# Editing a minibinder against ribosomal protein uS4

Our target is the bacterial small ribosomal subunit protein uS4.

Target sequence: MEKKSFDKKNSGNRSTSEQPSTAKRGAKKTSNYGRQLEEKQKVKDMYGMRERQFKRFFGIAIKRREGAPGENLLSLLERRLDNTLYRLKLATTRVQARQNIVHGHVLVNGQKVYSPSFLVSVNDLVALDPKVLEKKLFLENVVDKRLNMGIKVPEWLELDKKERRGRILRLPVRADIQAPIEEHLIVELYSK

Starting binder: QLSDEIENMSPDQFVDVMEDIAEVLVFEGKMTKEEAKKLNLLEAYESGEGKKLFRKLPKILSQ

Every structure and outcome here is a computer prediction, and none has been confirmed by experiment.

## 1. I21F/L61M

Introduce I21F/L61M and what you get is no real shift in predicted binding. On the binder's second helix, F21 rests against the target's V102, just as isoleucine does. On its fifth helix, M61 keeps the leucine's contacts with target V102 and H103. Both edits trade one hydrophobic side chain for another, which may be why so little changes. The starting design remains the current lead.

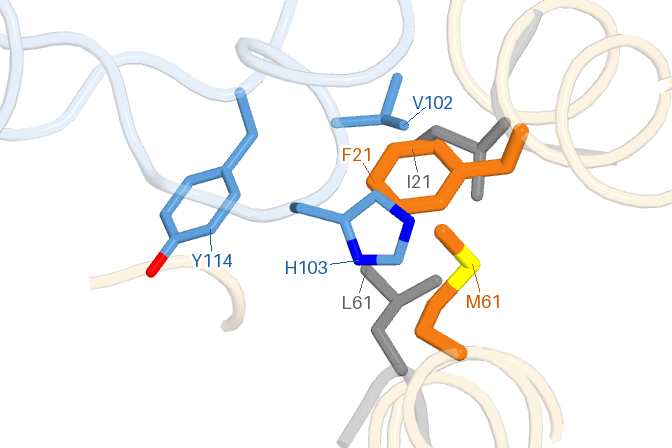
I21F/L61M near target V102, H103 and Y114, with old side chains in gray, new ones in orange and target residues in blue. Here and below, any dashes link polar atoms that lie close in one sampled model; the text follows the consensus of the predictions, so the two can differ.

## 2. E19D/F27Y

Adding E19D/F27Y to the binder should make little difference to predicted binding. On helix 2, the shorter D19 gives up a salt bridge to target R50, and the binder's D20 loses its bridge to that arginine too. Meanwhile, Y27 keeps the contact with target Q99 and also reaches V95. Perhaps loss and gain cancel, or perhaps neither matters much. We keep the starting design.

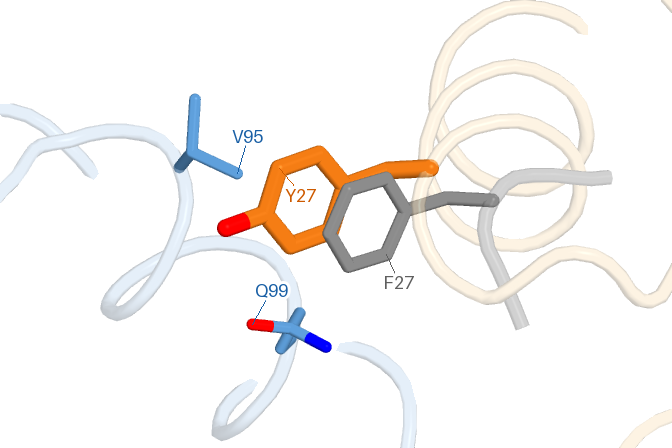
F27Y beside target V95 and Q99.

## 3. E5T/D20L

The predicted effect of E5T/D20L is that binding gets far weaker. In the current lead, E5 on helix 1 hydrogen-bonds to the target loop at Y114 and S115. The binder's D20 pairs with target R50, hydrogen-bonds to Q53 and touches P116. The variant cannot be placed reliably on the target, so we have no new contacts to read. Leucine can make neither of the aspartate's polar bonds, a plausible cause, but E5T may share the blame. Both edits are dropped.

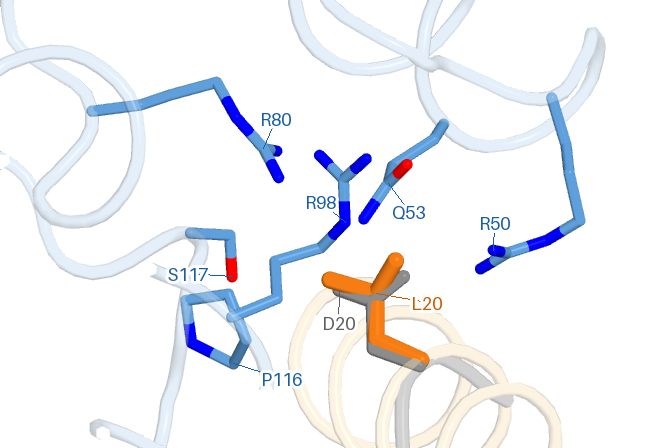
D20L, with the variant overlaid on the earlier design's pose, among target R50, Q53, R80, R98 and P116.

## 4. P58R

Introduce P58R and you get a predicted improvement in binding. The proline, on helix 5, has no lasting contact with the target. Arginine is long enough to hydrogen-bond to the backbone of target V102 and lie against the ring of Y114. The binder's E5 loses its hold on Y114 and on the S115 backbone, but the trade appears worthwhile. Removing a proline may also steady the helix. This variant becomes the current lead.

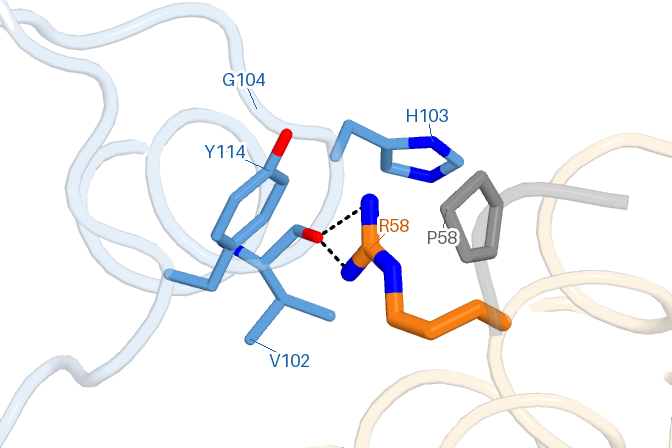
P58R near target V102, H103, G104 and Y114, with the old binder overlaid on the new pose.

## 5. L61R

Adding L61R to the binder is expected to make binding weaker. The new arginine still touches target V102 and H103, and it even hydrogen-bonds to the V102 backbone. But look at the binder's R58, which loses that very bond, along with its contact with Y114. The two arginines seem to compete for one site, and the patch probably suits a hydrophobic leucine better anyway. We keep L61.

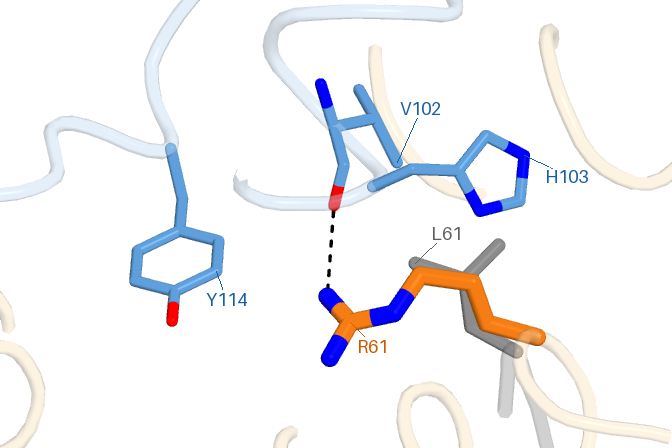
L61R beside target V102, H103 and Y114.

## 6. V24L

The predicted effect of V24L is that binding gets much weaker. This valine on helix 2 sits against target Q99 and V102. Leucine, although larger, keeps only Q99, and the binder's nearby E28 loses its hydrogen bond to that glutamine. A new bond from binder R58 to the target's H103 backbone does not make up for it. My reading is that the space fits a compact side chain, so V24 stays.

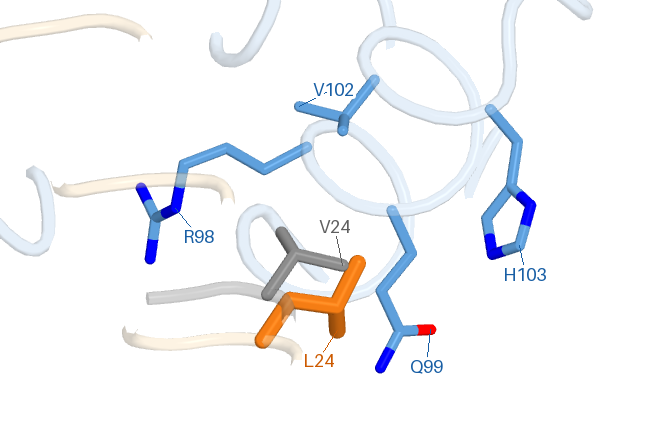
V24L among target R98, Q99, V102 and H103.

## 7. V15W/E19Y

Introduce V15W/E19Y and the prediction is a decline in binding. On helix 2, V15 leans on target R52, while the bulkier tryptophan only grazes it. Y19 lies against target R50 but cannot replace the glutamate's salt bridge. Since E19D also lost that bridge in a variant that held level, the bridge alone may not explain the decline. Neither edit is kept.

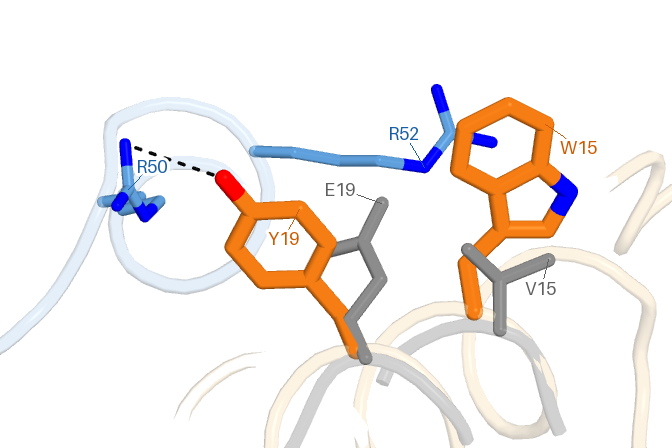
V15W/E19Y beside target R50 and R52.

## 8. E28G

Adding E28G to the binder is expected to loosen binding. The glutamate, toward the end of helix 2, hydrogen-bonds to target Q99 and H103. Glycine has no side chain to offer them, and it tends to destabilize helices as well. Contacts gained elsewhere, with target S115 and R50, apparently do not compensate. The current lead keeps E28.

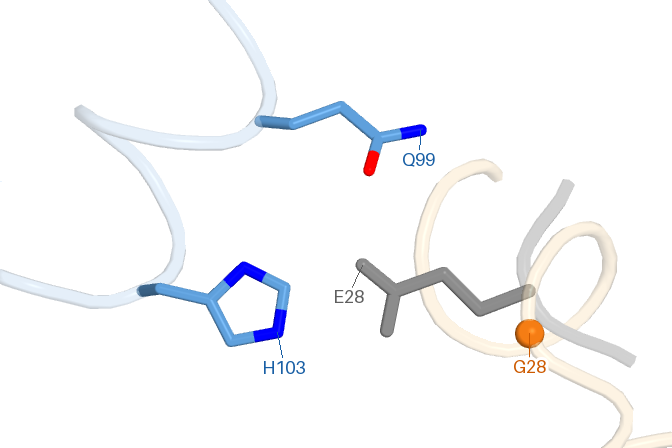
E28G beside target Q99 and H103.

## 9. D16E/E23L

The expected effect of D16E/E23L is that binding gets far weaker. In the current lead, binder D16 forms salt bridges with target R52 and R56, and binder E23 does the same with R50 and R98. The variant has no dependable docked position. E16 keeps its charge but carries it farther out, while L23 loses its charge altogether. Either could upset the match with these arginines, and we discard both.

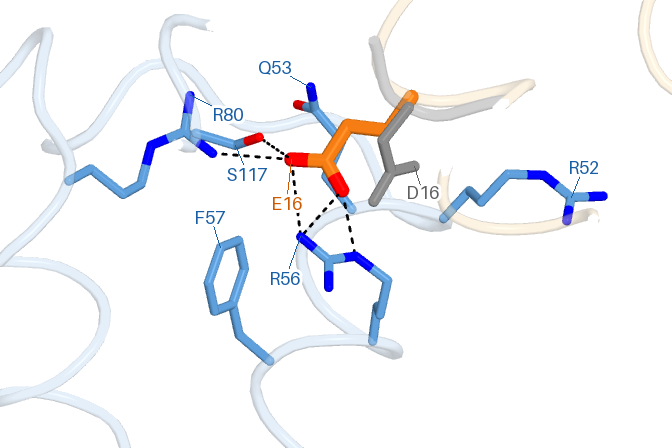
D16E among target R52, Q53, R56, F57, R80 and S117.

## 10. D20F

Introduce D20F and you get a steep decline in predicted binding. Here we see position 20 on its own. In the current lead, the aspartate bridges to target R50 and R98, hydrogen-bonds to Q53 and touches P116. With phenylalanine, no trustworthy complex emerges. A large nonpolar ring is probably a poor fit for this polar, positively charged site, so D20 stays.

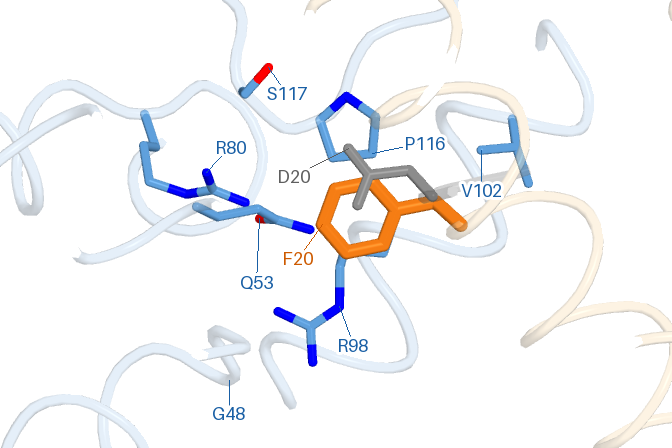
D20F among target Q53, R80, R98, V102, P116 and S117.

## 11. I21L/F27L

Adding I21L/F27L to the binder is predicted to make binding tighter. Yet L21 only brushes target V102, where isoleucine sits firmly, and L27 keeps target Q99 while giving up the phenylalanine's contact with V95. The contacts do not explain the gain. Leucine is a good helix former and might help helix 2, but we cannot credit either edit alone. The pair goes forward in the current lead.

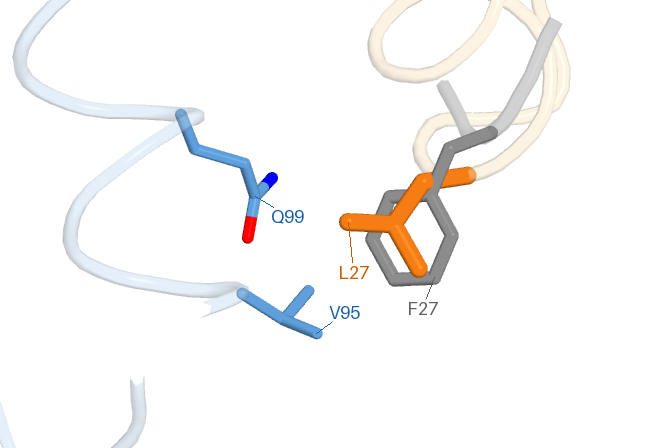
F27L beside target V95 and Q99.

## 12. L61E

The computed effect of L61E is that binding gets much weaker. Glutamate keeps the contact with target H103 and adds a hydrogen bond to it, but it lets go of V102. That suggests hydrophobic cover for the target's valine is worth more than an extra polar bond. The leucine stays.

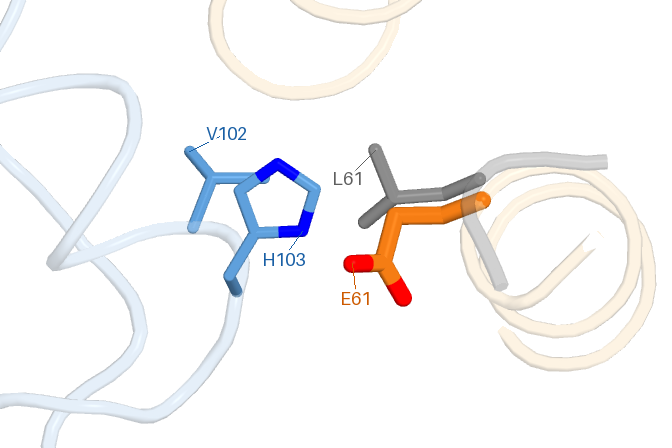
L61E beside target V102 and H103.

## 13. K37W/L61D

Introduce K37W/L61D and what you get is a large decline in predicted binding. K37, on helix 3, has no regular partner on the target, whereas L61 covers target V102 and H103. The variant's placement is too uncertain to show new contacts. After L61E, the aspartate is the natural suspect, though the tryptophan cannot be cleared. Both are set aside.

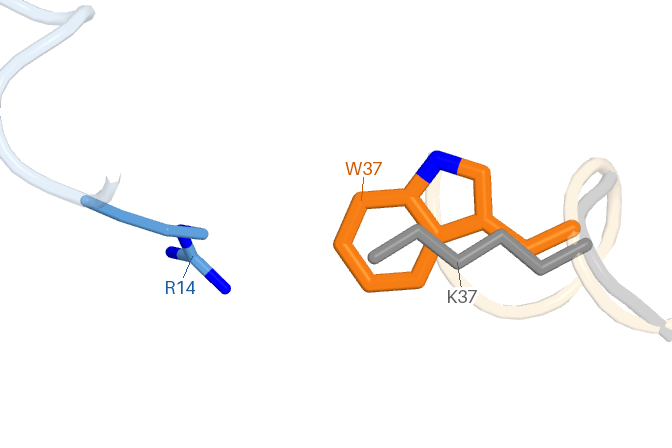
K37W near target R14, with the variant overlaid on the earlier design's pose.

## 14. D12A/L61Q

Adding D12A/L61Q to the binder should make predicted binding far weaker. Position 12, on helix 2, only skims target R56 with either side chain. Q61 behaves like the glutamate, hydrogen-bonding to target H103 and losing V102. Glutamine is neutral, so the trouble at 61 may be polarity as much as charge, although removing an acid near R56 could contribute. The current lead is unchanged.

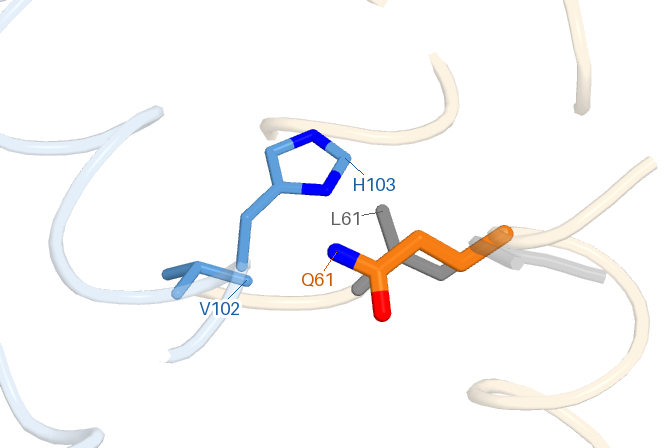
L61Q beside target V102 and H103.

## 15. D20E/L61R

The predicted effect of D20E/L61R is that binding weakens sharply. In the current lead, binder D20 hydrogen-bonds to target Q53 and rests on P116, while binder L61 covers V102 and H103. The variant finds no convincing position on the target. L61R alone cost less on an earlier lead, which hints that even a longer acid fits poorly at 20. We take neither edit.

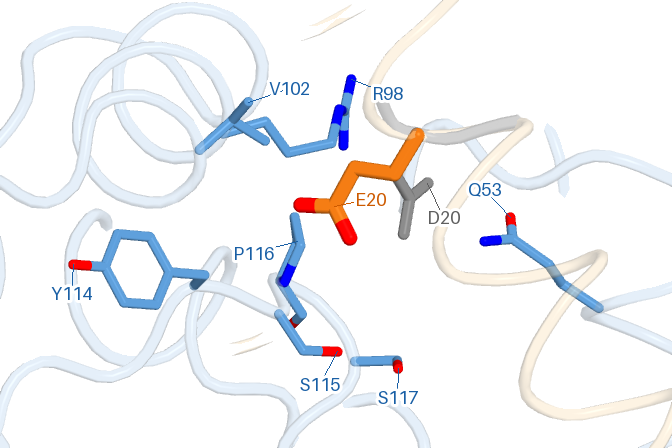
D20E, with the variant overlaid on the earlier design's pose, among target Q53, R98, V102, S115 and P116.

## 16. I6V/V17M

Introduce I6V/V17M and you get a large improvement in predicted binding. Position 6, on helix 1, makes no sustained target contact before or after. On helix 2, V17 falls short of the target in the current lead, but the longer, flexible methionine reaches target Y114 and S115. The binder's F54 now meets Y114 too, its E19 leans on target R52, and its D16 gains a backbone hydrogen bond with Q53. Methionine plausibly fills a gap beside the tyrosine, though no variant separates it from I6V. Both edits enter the current lead.

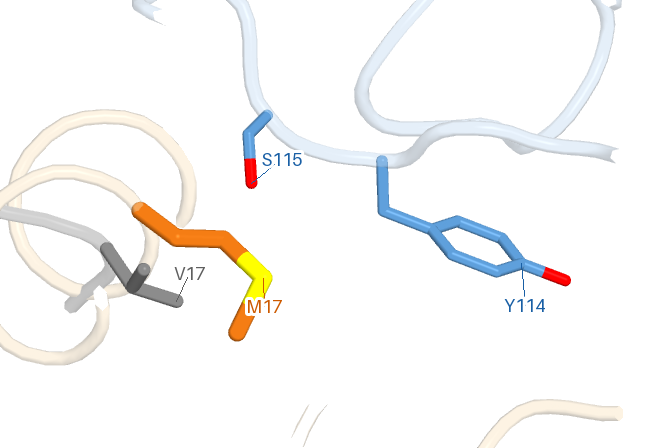
V17M beside target Y114 and S115.

## 17. D16Q/L27F

Adding D16Q/L27F to the binder is expected to make binding much weaker. Q16 hydrogen-bonds to target S117 and still touches R56, but the salt bridges to R52 and R56 are gone, as is the contact with Q53. Binder D12 and V15 also slip away from those arginines. F27 regains target V95. Since earlier leads carried that phenylalanine, the lost charge at 16 is the likelier cause, though undoing F27L may add to it. Neither edit is kept.

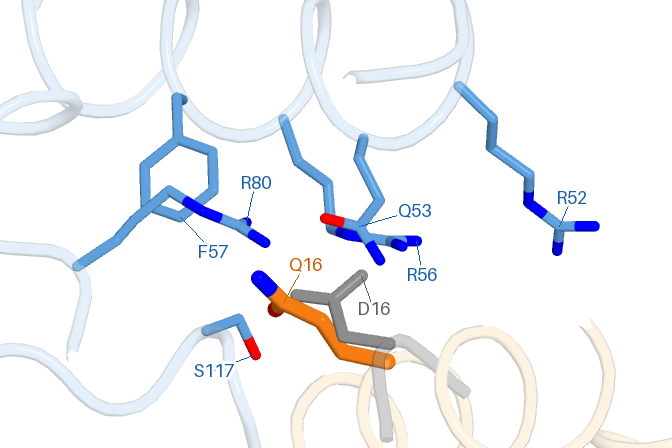
D16Q among target R52, Q53, R56, F57, R80 and S117.

## What this target wants

The best design is variant 16, which carries I6V/V17M/I21L/F27L/P58R. It has a confidently modelled interface and is predicted to bind far better than the starting design.

Final binder: QLSDEVENMSPDQFVDMMEDLAEVLVLEGKMTKEEAKKLNLLEAYESGEGKKLFRKLRKILSQ

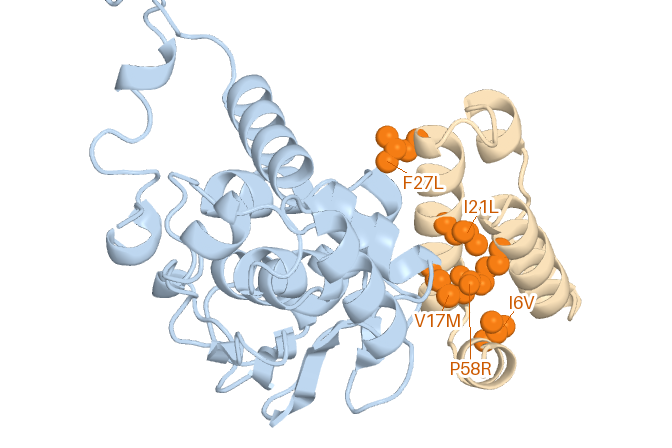
The final complex, with the target in pale blue, the binder in pale orange and the side chains that differ from the start as orange spheres.

The predictions favor a binder whose second helix presents acids to the target's arginines. Binder D16 pairs with target R52 and R56, D20 with Q53 and R80, and E19 and E23 with R50. Keep aspartate at 16 and 20, since every variant replacing either fares far worse, although only D20F stands alone. Farther along, binder E28 supplies hydrogen bonds to target Q99 and H103.

Around target Q99, V102 and H103, the predictions favor well-fitted hydrophobic side chains on the binder: a compact valine at 24 and leucines at 21, 27 and 61. Toward target Y114 they favor reach, with methionine at 17 and an arginine at 58 that also bonds to the V102 backbone.

They argue against stripping the binder's acids, putting bulky rings at 15 and 19 together, enlarging 24 to leucine, or placing a polar or charged residue at 61. At that last position, a new hydrogen bond repeatedly comes with weaker predicted binding, so always ask what an edit displaces as well as what it adds.